Mutations in a minibinder against a bacterial DUF6998 domain-containing protein

Target, a bacterial DUF6998 domain-containing protein: MSASEAYRQYQEAVAACKCIFARGGNVTGDYGEHLVKQLYGGELLPNSHKSADVRLGDGTLLQVKTRVNKTQLGGIRSWDFDYLIGIQLNDDAEVMLAVRVPVDVCRQIAGYASHDNKFVIHLNGVLLKTPGVENVTEEFRQCNP

Starting minibinder: SFEEQLRAMRRLARTTLARLQQRRPTRNVRRARRAVRRALRILRVLPRVRSSQDRARGMFKILRALRFGFRVLMYGDRADPDDDDN

Computed backbone of the complex, before any changes:
């Protein structure tokens, strides 16, 4: 079986689990959005939306960034959201750290990566001590025991 | 159906492992073999799991391991199991 055929079969397996992996591309990101919906509710926004991934019932827009074992969140390319939800998982898919960060705080603390034209946030101790950042790890753990 | 999904994933995992076993055992090939073997162990248990949450977590772990497996087949030592930007 070629690598291209293996990739295609993998994508078909992801598509078969659409109730969890709704976008069908990046399973880590899709799983993070699934966890966010379980905790906060809301609806997934279309892939065409510039920044936000989830809209809550009250209209609040969330951008969701999820990593396994790493602290550097994926790049931010526009600020059209109200909160960033950052989630760090371990190899067993347990939530090790989750934060909710207002967009204005994101703009203050993000580093600019000029080569990629994107802004970057790290899930670290400095972030956790930043005013306005909320540690929501236990909320995710209780919702997903 | 869930059973059909598990059957397809099991077949894919076995095929991926067989391909990895044909490769020179670099660090990433050995890591991918271990990851896919863990996915096969999860696949043995998952049919008996009743919690939808636990099913979702298990499916995520399986798919993540399979993704790493095929990326090692495509990219070799450049593959990173944690390279999942969204």
């Amino acid at each position: 079986m070629s690598a291209s055929e293996a990739y295609r079969q993998y994508q078909e397996a992801v598509a078969a689990c659409k109730c969890i992996f709704a976008r069908g591309g990046n399973v880590t990101g899709d799983y993070g959005e699934h966890l966010v919906k379980q905790l906060y509710g809301g609806e997934l926004l279309p892939n065409s939306h510039k920044s936000a991934d989830v809209r809550l019932g009250d209209g609040t827009l969330l951008q969701v960034k999820t990593r396994v074992n790493k602290t550097q969140l994926g790049g931010i390319r526009s600020w059209d959201f109200d909160y960033l939800i950052g989630i760090q998982l371990n190899d067993d898919a347990e939530v090790m750290l989750a934060v909710r960060v207002p967009v204005d705080v994101c703009r203050q603390i993000a580093g600019y990566a000029s080569h990629d034209n994107k802004f970057v946030i790290h899930l670290n101790g400095v972030l956790l001590k930043t005013p306005g950042v909320e540690n929501v790890t236990e909320e995710f753990r209780q919702c997903n025991p | 159906s869930f059973e059909e999904q598990l059957r397809a994933m099991r077949r894919l995992a076995r095929t991926t492992l067989a391909r990895l076993q044909q490769r020179r055992p670099t660090r990433n090939v050995r890591r991918a073999r271990r990851a896919v073997r863990r996915a096969l162990r999860i696949l043995r248990v998952l049919p008996r799991v009743r919690s939808s949450q636990d099913r979702a977590r298990g499916m995520f772990k399986i798919l993540r391991a399979l993704r790493f497996g095929f990326r090692v087949l495509m990219y070799g030592d450049r593959a990173d199991p944690d390279d999942d930007d969204n």

However plausible they seem, the structures and binding effects described here are computed, not measured.

1. Problem: What does D to H at position 82, in the binder's tail loop, do? Solution: Predicted binding is about the same, so the starting design remains the current lead. Histidine removes a negative charge near target D91 and still touches target K70, but loses hydrogen bonds to target R67 and N69. These effects may cancel.

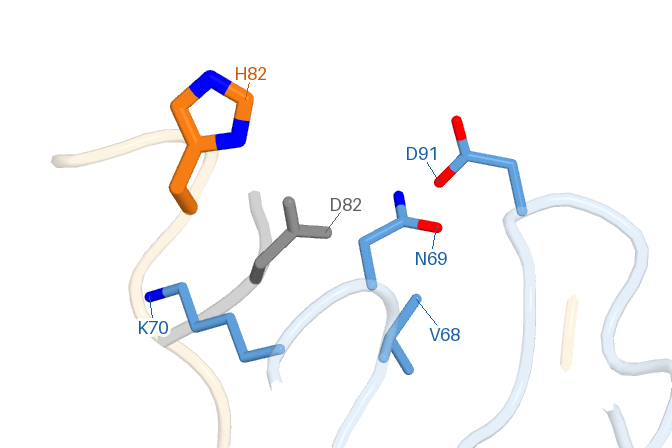
D to H at binder position 82, with the old side chain gray, the new one orange, and target V68, N69, K70 and D91 blue. Throughout, dashed lines are the polar contacts of just the one model drawn; only those that persist from model to model count as bonds in the text.

2. Problem: What follows from R to G at position 64, in helix 3? Solution: Predicted affinity is far lower, and arginine stays. It rests against target V68 and forms a salt bridge with target D91. The glycine variant cannot be placed reliably on the target, perhaps because it removes this side chain and loosens the helix.

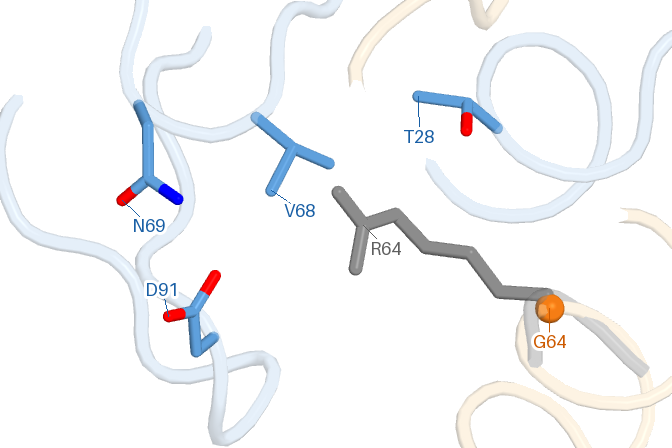
R to G at binder position 64, with target V68 and D91.

3. Problem: How does R to I at position 57, in helix 3, fare? Solution: The mutation is predicted to weaken binding and is dropped. Arginine lies against target A93 and hydrogen-bonds to the backbone of target P145. Isoleucine, shorter and nonpolar, only grazes target Y31, D92 and A93, suggesting that it lacks the reach.

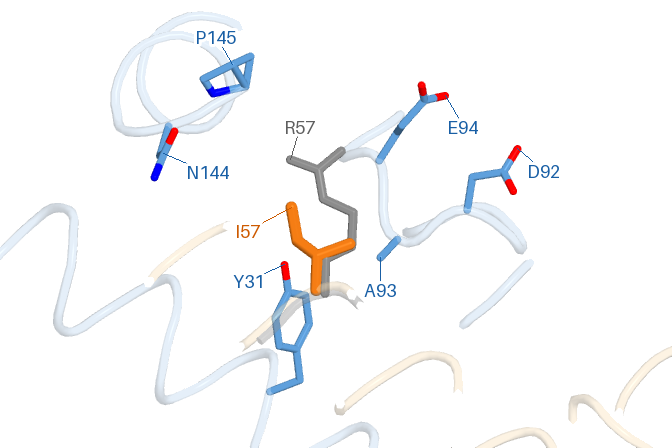
R to I at binder position 57, with target Y31, D92, A93 and P145.

4. Problem: What about R to T at position 57? Solution: Predicted binding is weaker, so the current lead stands. Threonine hydrogen-bonds to target Y31, which apparently does not make up for arginine's contacts with target A93 and P145.

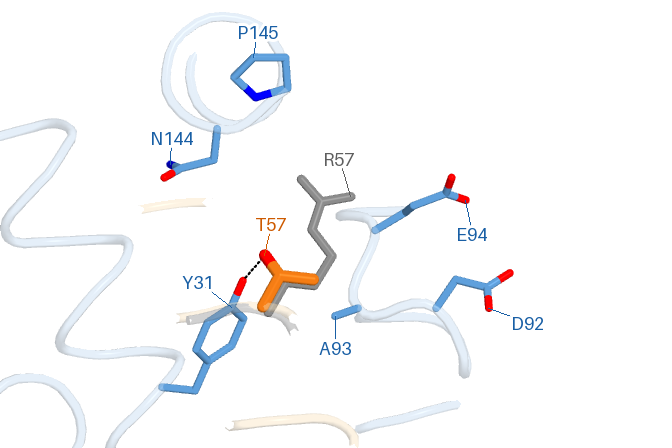
R to T at binder position 57, with target Y31, A93 and P145.

5. Problem: What does F to V at position 70, in helix 3, do? Solution: This step is predicted to boost binding and becomes the current lead. Valine keeps the contacts with target A6 and Y7 but not Y10, while binder M74 now reaches target Y7. A smaller hydrophobic side chain may let the helices settle together.

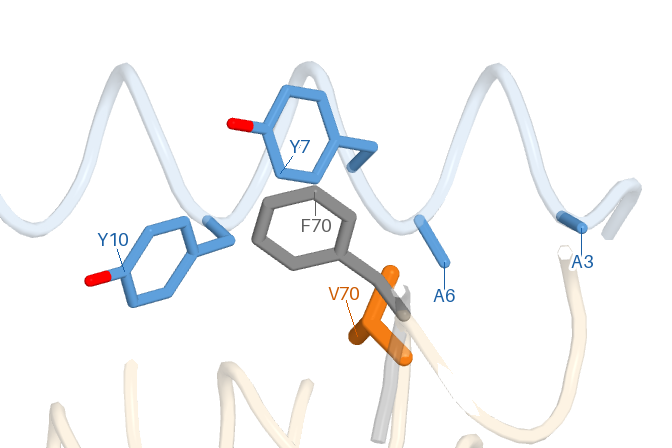
F to V at binder position 70, with target A6, Y7 and Y10.

6. Problem: How does R to Y at position 57 compare? Solution: Predicted affinity is much lower, and the mutation is set aside. Tyrosine still touches target A93 but lacks the hydrogen bond to the target's P145 backbone. A rigid, neutral ring may be a poor substitute for a flexible, positive side chain here.

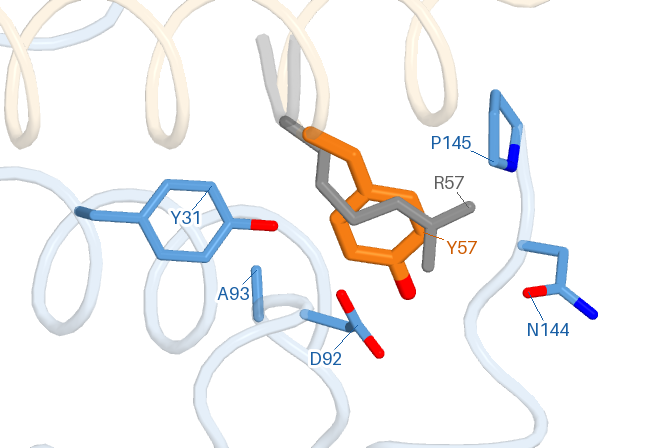
R to Y at binder position 57, with target D92, A93 and P145.

7. Problem: What comes of A to M at position 56, in helix 3? Solution: It is predicted to diminish binding, so alanine stays. Alanine touches target I20, and methionine adds target F21 and H34. However, binder L63 loses touch with target Y10 and V14, so the added bulk may displace the helix.

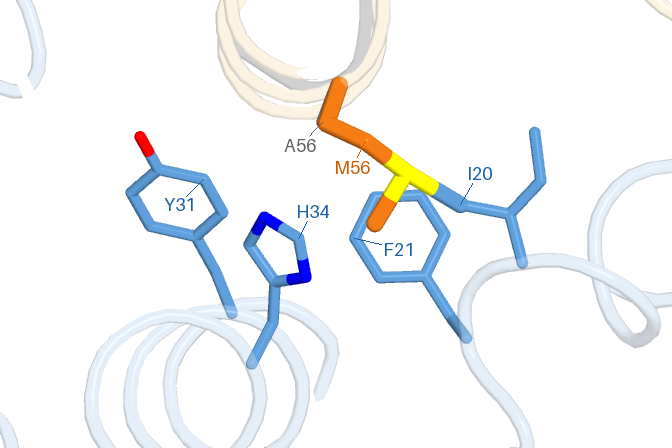
A to M at binder position 56, with target I20, F21 and H34.

8. Problem: What happens with Q to Y at position 5, in helix 1? Solution: Predicted binding is far weaker, and the current lead is unchanged. Glutamine lies against target A16 and C17 and hydrogen-bonds to the A16 backbone. Tyrosine keeps only the C17 contact, and binder A56 parts from target I20. The ring may be too large for this spot.

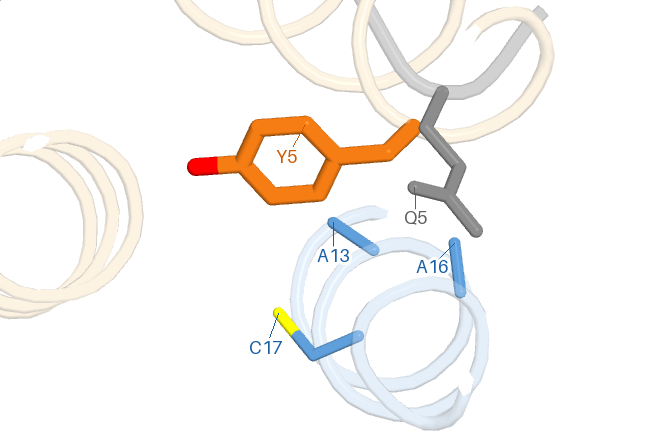
Q to Y at binder position 5, with target A16 and C17.

9. Problem: How does R to M at position 67, in helix 3, fare? Solution: Predicted affinity is lower, so arginine is retained. Both side chains rest on target Y10, and the contacts do not explain the difference.

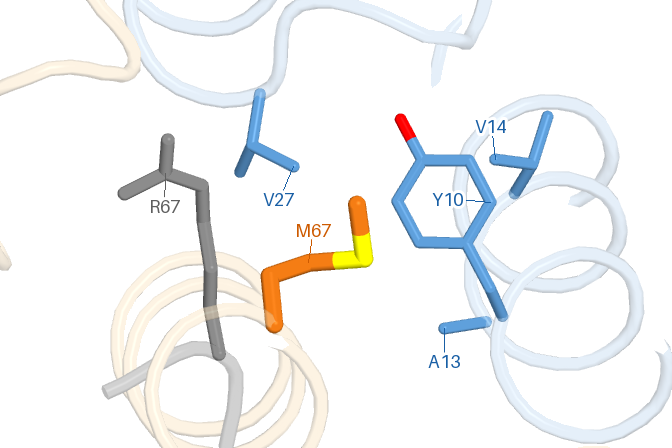
R to M at binder position 67, with target Y10, V14 and V27.

10. Problem: What follows from K to I at position 61, in helix 3? Solution: The mutation is predicted to strengthen binding and joins the current lead. Isoleucine touches target D92 and A93 just as lysine does, while binder R38, in helix 2, gains a hydrogen bond to the backbone of target D91. The benefit may therefore be indirect.

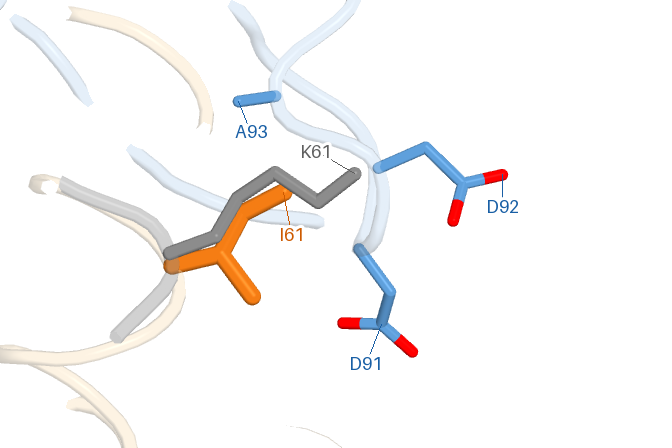
K to I at binder position 61, with target D91, D92 and A93.

11. Problem: What about R to L at position 19, in helix 1? Solution: Predicted affinity is higher, and leucine is carried forward. It trades a hydrogen bond to the backbone of target M1 for packing against target M1 and S2. Binder A8 also meets target A13, and binder R11 forms a salt bridge with target E5, suggesting that helix 1 seats more closely.

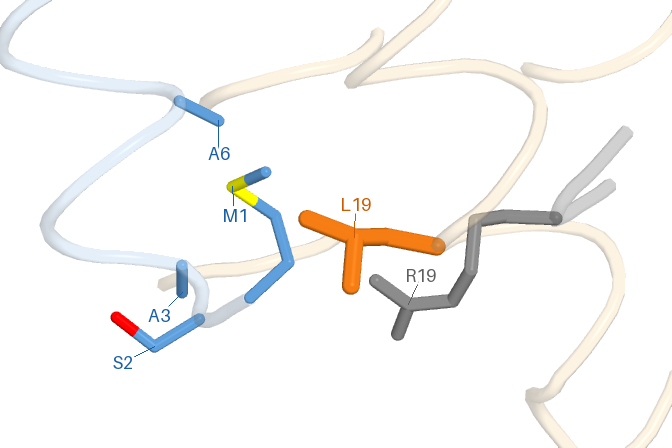
R to L at binder position 19, with target M1 and S2.

12. Problem: What does Q to A at position 5 do? Solution: Predicted binding is essentially unchanged, and glutamine stays. Alanine still touches target A16, without the hydrogen bond or the contact with target C17. That bond thus seems dispensable, which points to bulk as tyrosine's likely problem in step 8.

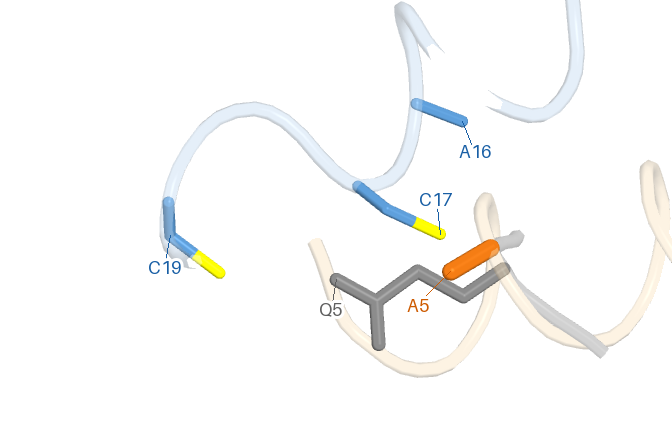
Q to A at binder position 5, with target A16 and C17.

13. Problem: How does R to Y at position 57 fare in the current lead, which now carries I61 and L19? Solution: It is again predicted to weaken binding greatly and is dropped. Both residues touch target A93, and arginine has no bond to target P145 here, so losing that bond cannot be the general explanation. Binder A8 and R11 lose their contacts with target A13, E5 and Q9, but the cause is unclear.

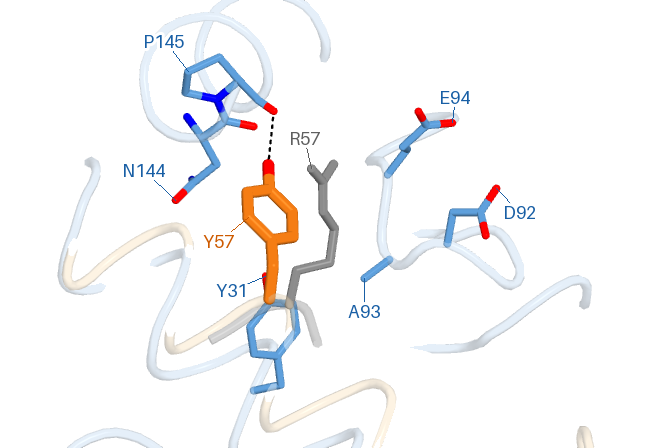
R to Y at binder position 57, with target Y31, D92, A93 and E94.

14. Problem: What comes of L to A at position 12, in helix 1? Solution: Predicted binding is stronger, making this the current lead. Leucine touches target A6, Q9 and Y10, whereas alanine reaches only Q9. Although some contacts elsewhere go, binder M9 gains target C17, and binder L63 gains target A13 and V14. As at position 70, less bulk beside target Y10 may improve the overall fit.

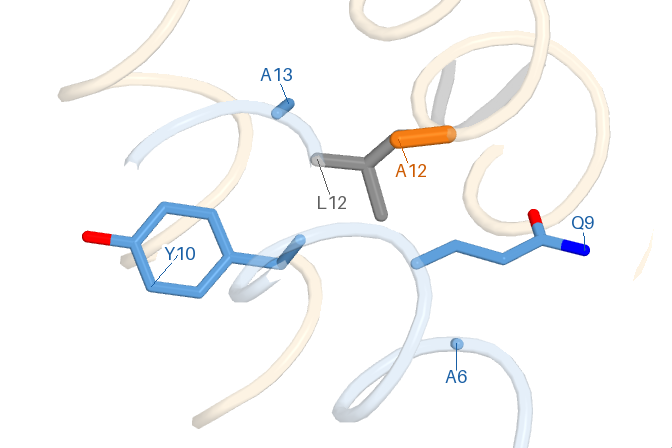
L to A at binder position 12, with target A6, Q9 and Y10.

15. Problem: What happens with L to Q at position 63, in helix 3? Solution: This step is predicted to diminish binding sharply, so leucine stays. It nestles among target A13, V14, C17, F21 and V27, of which glutamine keeps only V27. Binder F60 also loses target F21 and V68. A polar amide probably suits this hydrophobic patch poorly.

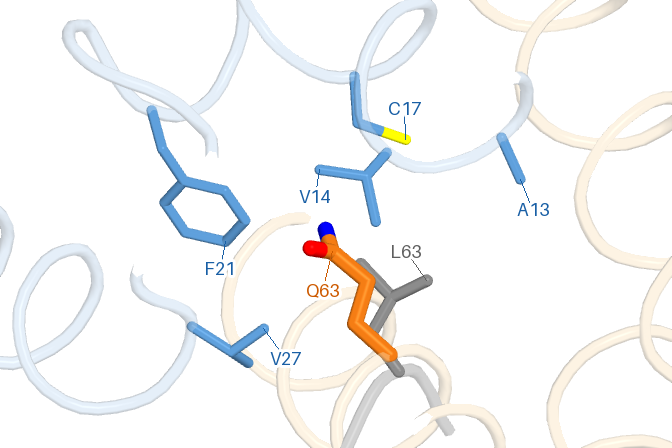
L to Q at binder position 63, with target A13, V14, C17, F21 and V27.

16. Problem: How does D to Q at position 85, in the tail loop, compare? Solution: Predicted affinity is about level, and aspartate is kept. A salt bridge with target K118 gives way to packing against target R67. Binder D85 changes partners between variants, so no single pairing seems important.

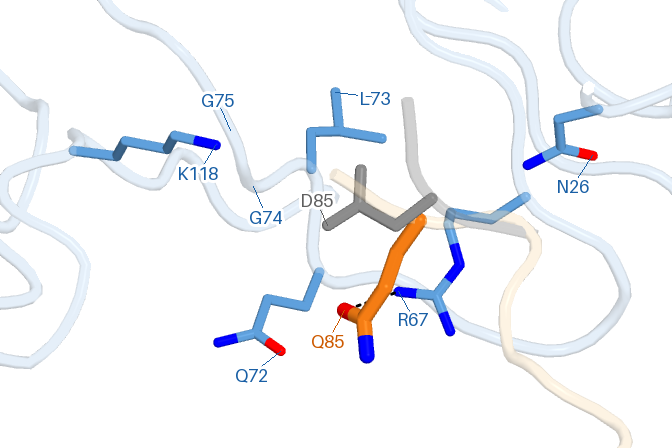
D to Q at binder position 85, with target R67 and K118.

The best design overall combines L to A at position 12, R to L at position 19, K to I at position 61 and F to V at position 70. Its predicted binding is far stronger than that of the start, and its interface is modelled with confidence.

Final minibinder: SFEEQLRAMRRAARTTLALLQQRRPTRNVRRARRAVRRALRILRVLPRVRSSQDRARGMFIILRALRFGVRVLMYGDRADPDDDDN

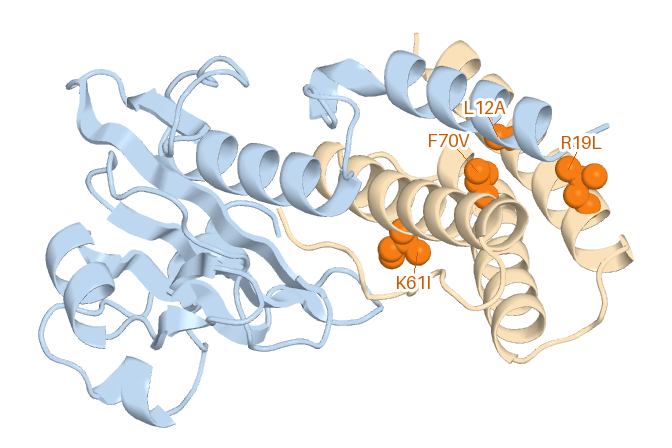
The final complex, with the target pale blue, the binder pale orange and the side chains that differ from the start as orange spheres.

The predictions favor a hydrophobic core on binder helix 3. Binder L63 fills the patch around target V14, F21 and V27, while binder F60, never itself mutated, spans target F21, Y31, L89 and their neighbors. Around this core they favor arginine at binder positions 57, 64 and 67, isoleucine over lysine at 61, and leucine over arginine at 19. Near target A6 and Y10, compact residues do better: alanine at binder position 12 and valine at 70.

Binder position 5 accepts glutamine or alanine, and the tail mutations at 82 and 85 matter little. The predictions argue against added bulk at binder positions 5 and 56, a polar residue at 63, and replacing the three arginines, especially with tyrosine at 57 or glycine at 64.